Q: The target is a DUF6566 domain-containing protein, with this sequence: MRRGIEHFIDEFDGYQIVVDCEQPAPNSSWVLSVQIYRDGEPVLPRCDDSDRAYATAEEAKRVGVGLGRNIIRNLSRQ

The starting minibinder is: SEEEKRKEFKKIAEENKKKAEEYIKALKEEGSEDYKNAVILKWVLEKGPGNNIDLFMKMFKNLFKDNKEAYERLKRRRKKRKKQ

A model of the two together, with the target as the first chain:
């Protein structure tokens, strides 16, 4: 069986959230990374969460999008 | 200057490396939704600023303040439970 790799893009508040989810090995838990862009420019370095793993791609996606949106809310705060 | 801001952040990050981990652990144990901001704090401290140092420092200052407040609220709740 092949390991899973999934790539998600979300738009939020004028920013773009790129969430990459992968299994490091076939049938393993999923790990995620998050990258945030505005106008094609990265606003933060790529954030990897090697210390956390998720049972499903759907859970990893949900967490990654949620973390990305929290970063953006913090960046947009006046 | 930008160089001074990057140096300042490096000092802060070094001094607070373990604090973000402590926040994540404690907030997660209590089931607090605030643990997500502690994860983001850990990322910020590990990765440091990108190209836009001023935006980064604004985010970091707010993020750090919010995490301290969440942790203090958690500590207060723990004390109250022990006395009851």
């Amino acid at each position: 069986m092949r390991r899973g790799i999934e790539h998600f893009i979300d738009e939020f508040d004028g920013y773009q959230i790129v969430v990459d989810c992968e299994q490091p090995a076939p049938n393993s838990s999923w790990v995620l990374s998050v990258q945030i862009y505005r106008d094609g420019e990265p606003v933060l370095p790529r954030c990897d969460d090697s210390d956390r793993a998720y049972a499903t791609a759907e859970e990893a996606k949900r967490v990654g999008v949620g973390l990305g949106r929290n970063i953006i809310r913090n960046l947009s705060r006046q | 200057s930008e160089e001074e801001k990057r140096k300042e952040f490096k000092k802060i990050a070094e001094e607070n490396k373990k604090k973000a981990e402590e926040y994540i652990k404690a907030l997660k144990e209590e089931g607090s939704e605030d643990y997500k901001n502690a994860v983001i704090l850990k990322w910020v401290l590990e990765k440091g600023p990108g190209n836009n140092i001023d935006l980064f420092m604004k985010m970091f200052k707010n993020l750090f303040k919010d995490n301290k407040e969440a942790y203090e609220r958690l500590k207060r709740r723990r004390k109250k439970r022990k006395k009851q």

A: Every structure and binding outcome here is a prediction, and none has been measured.

Q: What does N62P do in the binder's third helix?

A: Computed binding goes down sharply. N62 rests against target R77, but with proline the binder has no reliable placement. Proline lacks a backbone amide hydrogen, so it probably disrupts the helix.

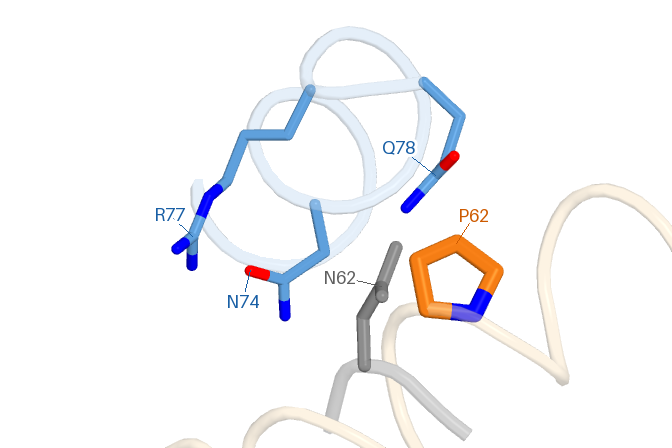
N62P near target N74, R77 and Q78, with the old side chain gray, the new one orange and target residues blue. In every panel, a dashed line is a polar contact in that particular model; the description keeps to bonds found in a majority of the models.

Q: What about V39I/K47L/L55F, across the second and third helices?

A: Again computed binding falls steeply, and the complex is uncertain. Originally V39 touches target L67, K47 forms a salt bridge with target D48, and L55 meets target L75. Losing the charge pair or crowding either nonpolar contact could be responsible.

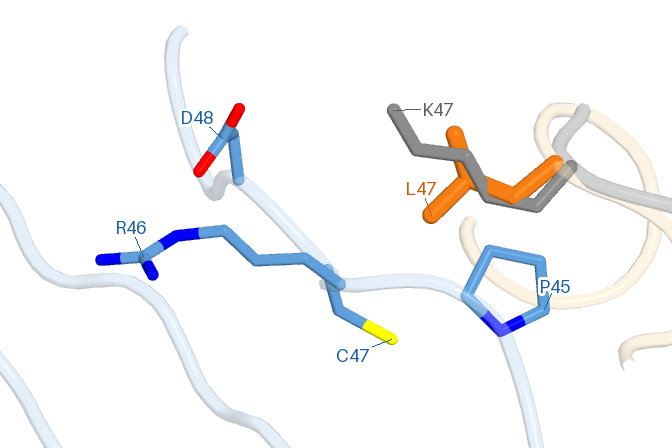
K47L beside target P45, R46, C47 and D48.

Q: And L55H alone?

A: Computed binding goes down. No dependable arrangement emerges, perhaps because the more polar histidine is a poorer partner than leucine for target L75.

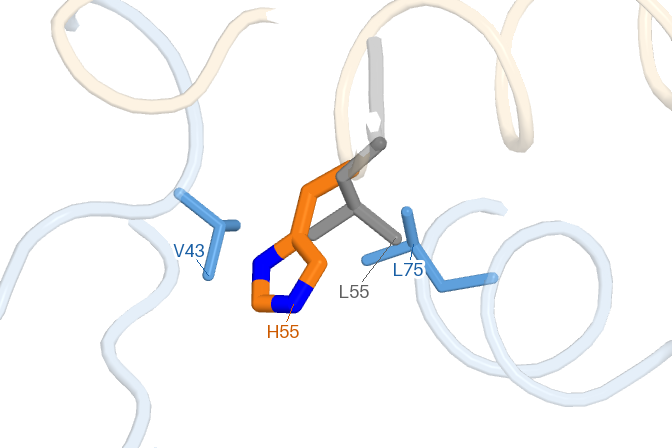
L55H with target V43 and L75.

Q: How does K28L, in the first helix, fare?

A: It sends computed binding up, and this design becomes the parent sequence for further changes. K28 sits near target R52, both positively charged. Leucine only grazes R52, so relief of repulsion is a likely benefit. Elsewhere, binder Y35 gains contact with target R52, K36 with target G66, and N37 hydrogen-bonds to target N70.

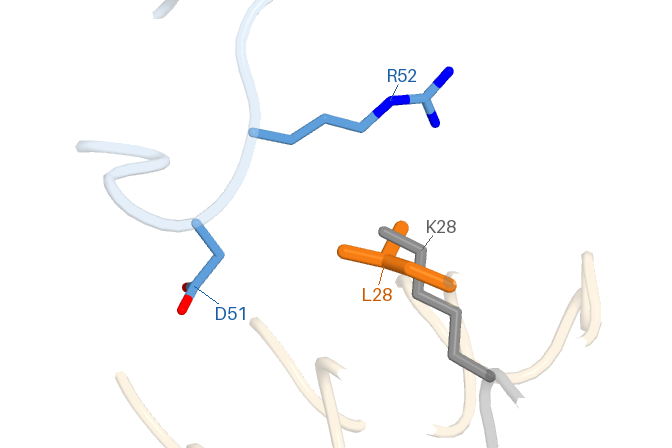
K28L near target D51 and R52.

Q: What happens with K36A/N62G?

A: Computed binding drops. In the second helix, K36 lies against target G66 and L67, while alanine just brushes L67 and N70. Glycine likewise trades N62's packing against target R77 for faint contact with N74 and R77. Both changes remove contact surface, and either could explain the loss.

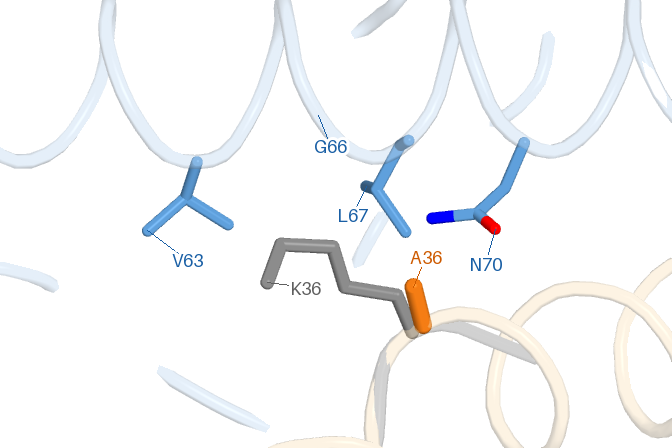
K36A with target V63, G66, L67 and N70.

Q: What does L28A do?

A: With alanine, computed binding goes down. The light touch on target R52 disappears, as does binder K36's contact with target G66. Alanine is also uncharged, so side-chain size seems to matter here as well as charge.

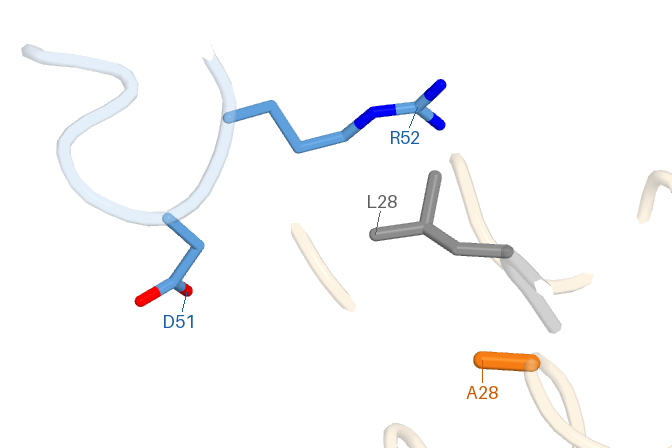
L28A near target D51 and R52.

Q: And K36G/K58L/M59R?

A: Computed binding goes far down, with no convincing complex. In the parent sequence, K36 meets target G66 and L67, K58 skims target R77, and M59 nestles against target L44 and L75. Arginine would bring charge to those leucines, and glycine may loosen the second helix, but the effects can't be separated.

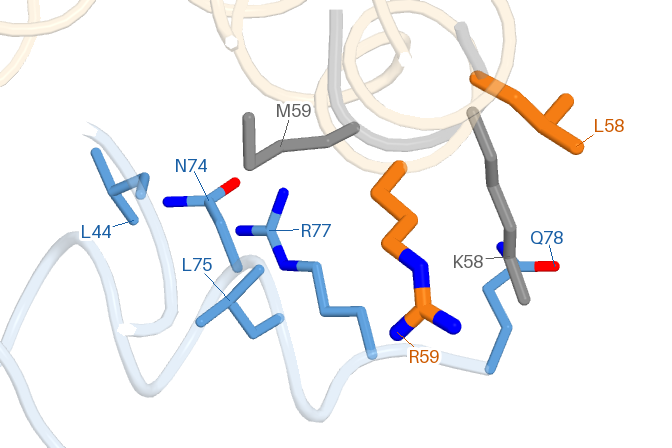
M59R and K58L with target L44, N74, L75, R77 and Q78.

Q: How about L28V/Y35L/K58F, one change in each helix?

A: There is a large fall in computed binding, and the binder's position is unresolved. L28 grazes target R52 and Y35 leans on it, so shrinking both may undermine that patch. Phenylalanine also replaces a lysine lightly touching target R77, and could contribute.

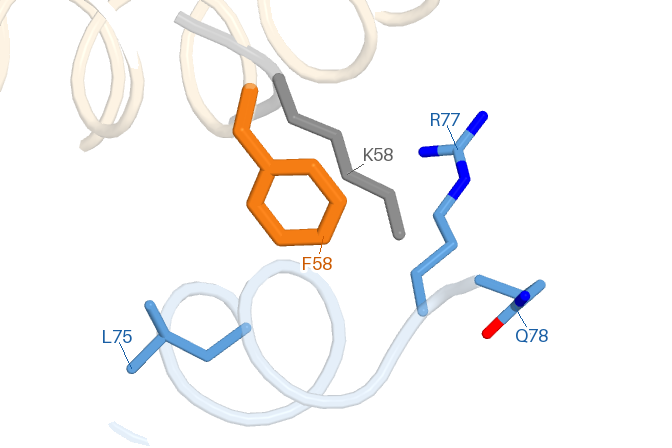
K58F, laid onto the parent sequence's pose, with target L75, R77 and Q78.

Q: What comes of L28I/N51F/L55E?

A: Computed binding goes down. Yet I28 sits against target D51 and R52, where leucine only grazes R52, and binder M59 gains contact with target N74. Binder loop position 51 and position 55 have no lasting target contact in either design. The contacts don't explain this loss.

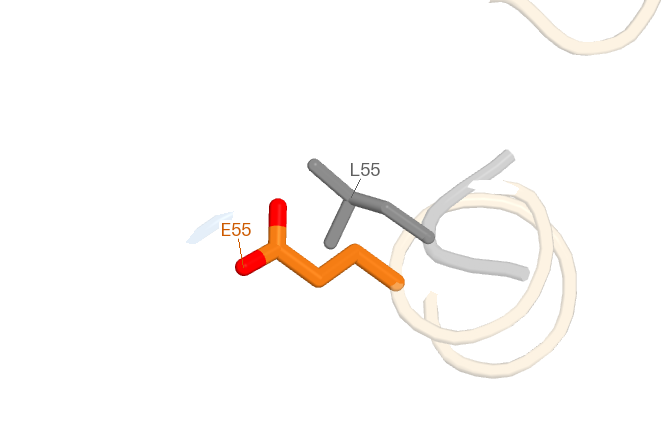
L55E, with no target residue close enough to draw.

Q: What about N62Q?

A: That lowers computed binding. Packing against target R77 gives way to glancing contact with target N74 and Q78. Glutamine keeps the amide but is one carbon longer, which suggests that reach matters.

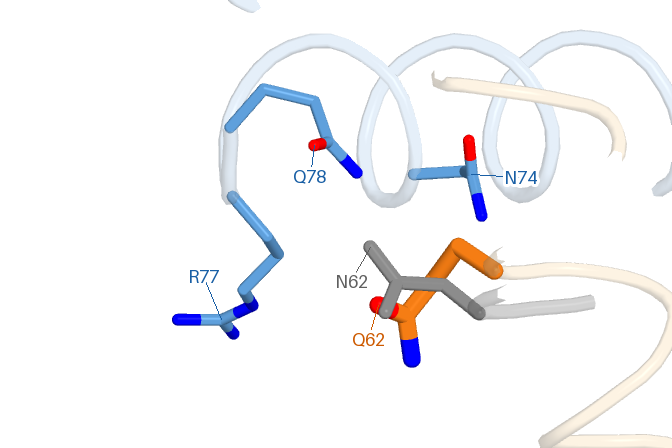
N62Q near target N74, R77 and Q78.

Q: And I24K/N37Q/W43Y?

A: Computed binding plunges, leaving no trustworthy pose. In the second helix, W43 touches target V34, C47, D48 and I71 and hydrogen-bonds to D48's backbone, which the smaller tyrosine may be unable to match. However, N37's hydrogen bond to target N70 is also at stake, and I24, though off the interface, may support the binder's fold.

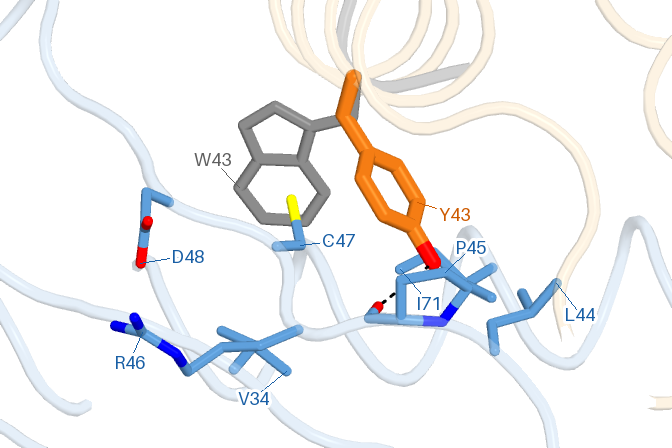
W43Y among target V34, L44, P45, R46, C47, D48 and I71.

Q: What does E33D/K36I/I53V do?

A: Computed binding goes up, making this the parent sequence. I36 keeps lysine's contacts with target G66 and L67 and adds N70, while binder L28's backbone gains a hydrogen bond to target R52. A branched nonpolar side chain plausibly suits that glycine and leucine surface. Binder positions 33 and 53 stay off the interface, though their changes may help indirectly.

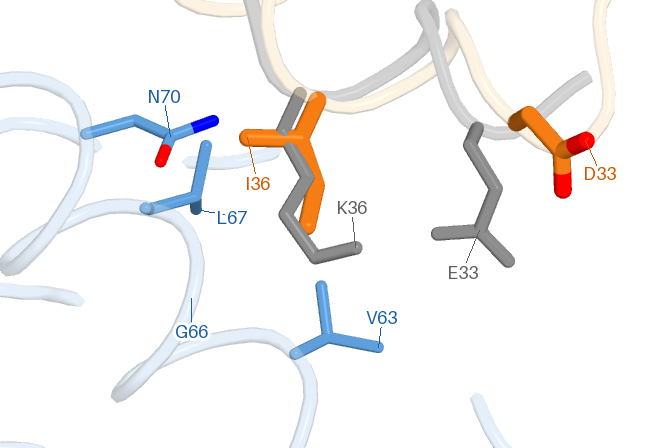
K36I and E33D with target V63, G66, L67 and N70.

Q: How does N62Y fare?

A: It takes computed binding down a long way. Tyrosine keeps the contact with target R77, adds target Q78 and hydrogen-bonds to its backbone, but binder L28 loses its backbone bond to target R52. The bulky ring may shift the binder at the expense of that other patch.

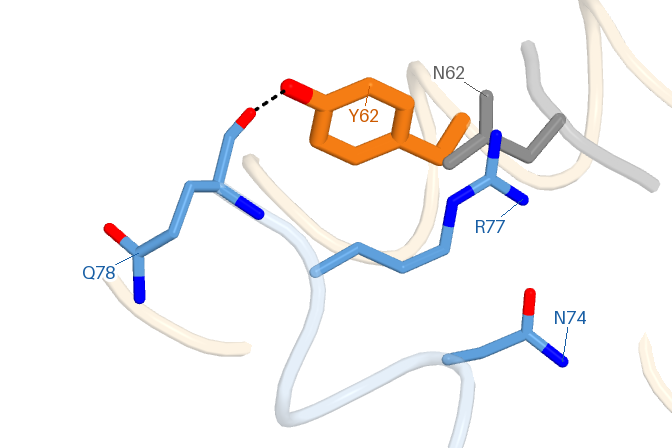
N62Y near target N74, R77 and Q78.

Q: What about E29K/N52D?

A: Computed binding rises, and both changes join the parent sequence. At the end of the first helix, K29 brushes target R52, where E29 has no stable contact. In the loop, D52 gives up asparagine's faint touch on target V43 and L44. New hydrogen bonds link binder E30's backbone to target R52 and binder W43 to target P45's backbone, while N37 loses target N70 and M59 loses target L75. The gain may reflect this resettling, with neither change clearly responsible.

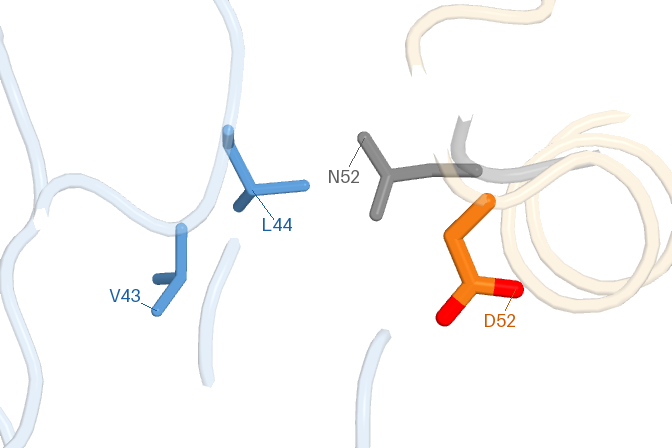
N52D near target V43 and L44.

Q: And N62S?

A: Computed binding goes down, even though serine hydrogen-bonds to target N74 and R77. Those bonds apparently don't make up for asparagine's packing against R77.

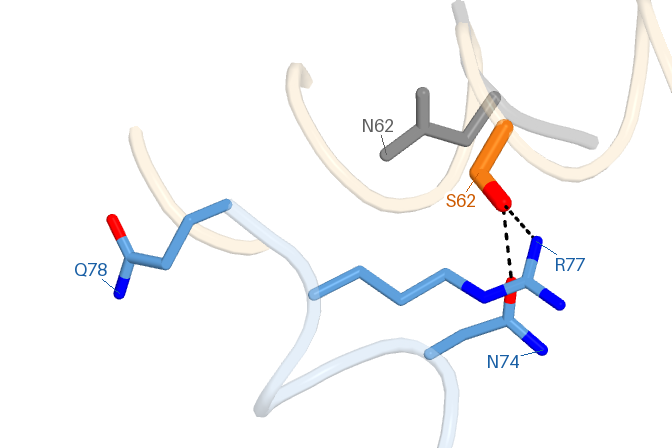
N62S with target N74, R77 and Q78.

Q: What does L55E do by itself?

A: Computed binding drops sharply, and the binder can't be placed with confidence. In this parent sequence L55 lies against target L75, so glutamate probably puts a charge where a nonpolar contact is needed.

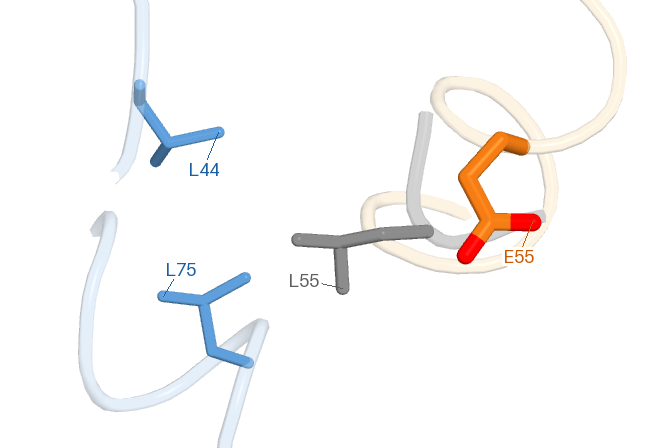
L55E near target L44 and L75.

Q: How about Y35W/I40Q/F56M?

A: The result is a steep decline in computed binding. Y35 hydrogen-bonds to target D49 and touches D49, D51 and R52, whereas tryptophan meets R52 and V63. Q40 keeps isoleucine's contacts with target L67 and I71 and hydrogen-bonds to N70 and N74, but sets a polar group beside nonpolar residues. M56 keeps phenylalanine's contact with target L44 and loses P45.

Both binder backbone bonds to target R52 vanish, as does I36's contact with target G66. Binder K47, K58 and M59 gain contacts with target D48, Q78 and L44 respectively, which seem not to compensate. No single change can be blamed.

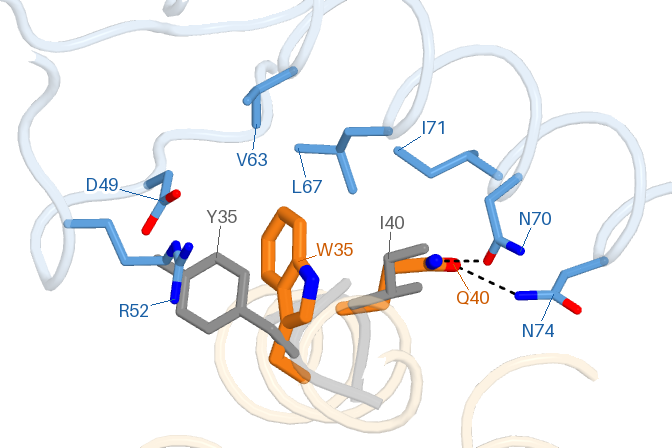
Y35W and I40Q with target D49, R52, V63, L67, N70, I71 and N74.

Q: Which design is best overall?

A: The one carrying K28L/E29K/E33D/K36I/N52D/I53V, with computed binding far above the start and a confidently predicted interface: SEEEKRKEFKKIAEENKKKAEEYIKALLKEGSDDYINAVILKWVLEKGPGNDVDLFMKMFKNLFKDNKEAYERLKRRRKKRKKQ

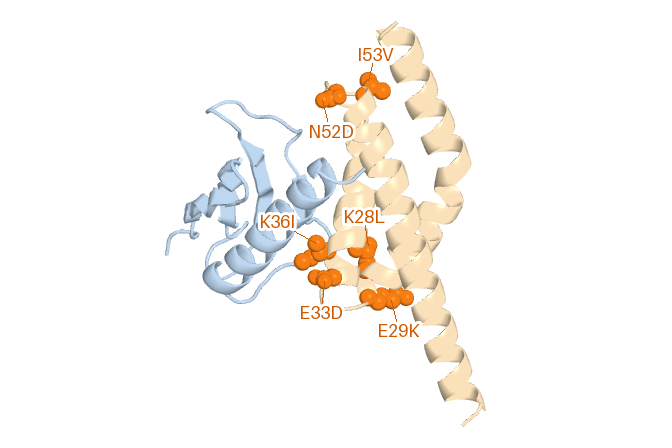
The final complex, with the target pale blue, the binder pale orange and side chains that differ from the start as orange spheres.

Q: What does this target want from a binder?

A: The predictions favor a nonpolar core. Binder I36, V39 and I40 cover the target helix around L67, W43 spans target L44, P45, C47 and I71 while hydrogen-bonding to nearby backbone, and L55 and F56 meet target L75 and L44 respectively. Of these, only position 55 is changed alone, so the other preferences are less certain.

Near target D51 and R52, they favor leucine at binder position 28 over lysine or alanine, alongside Y35 and backbone hydrogen bonds from L28 and E30. Binder K42 and D66 supply opposite charges to target D51 and R77. At binder position 62, asparagine outperforms proline, glutamine, tyrosine and serine.

The predictions argue against positive charge at binder position 28, polar or charged residues at 55, and proline within the third helix. They also caution against adding local hydrogen bonds at the cost of packing or of the backbone bonds to target R52.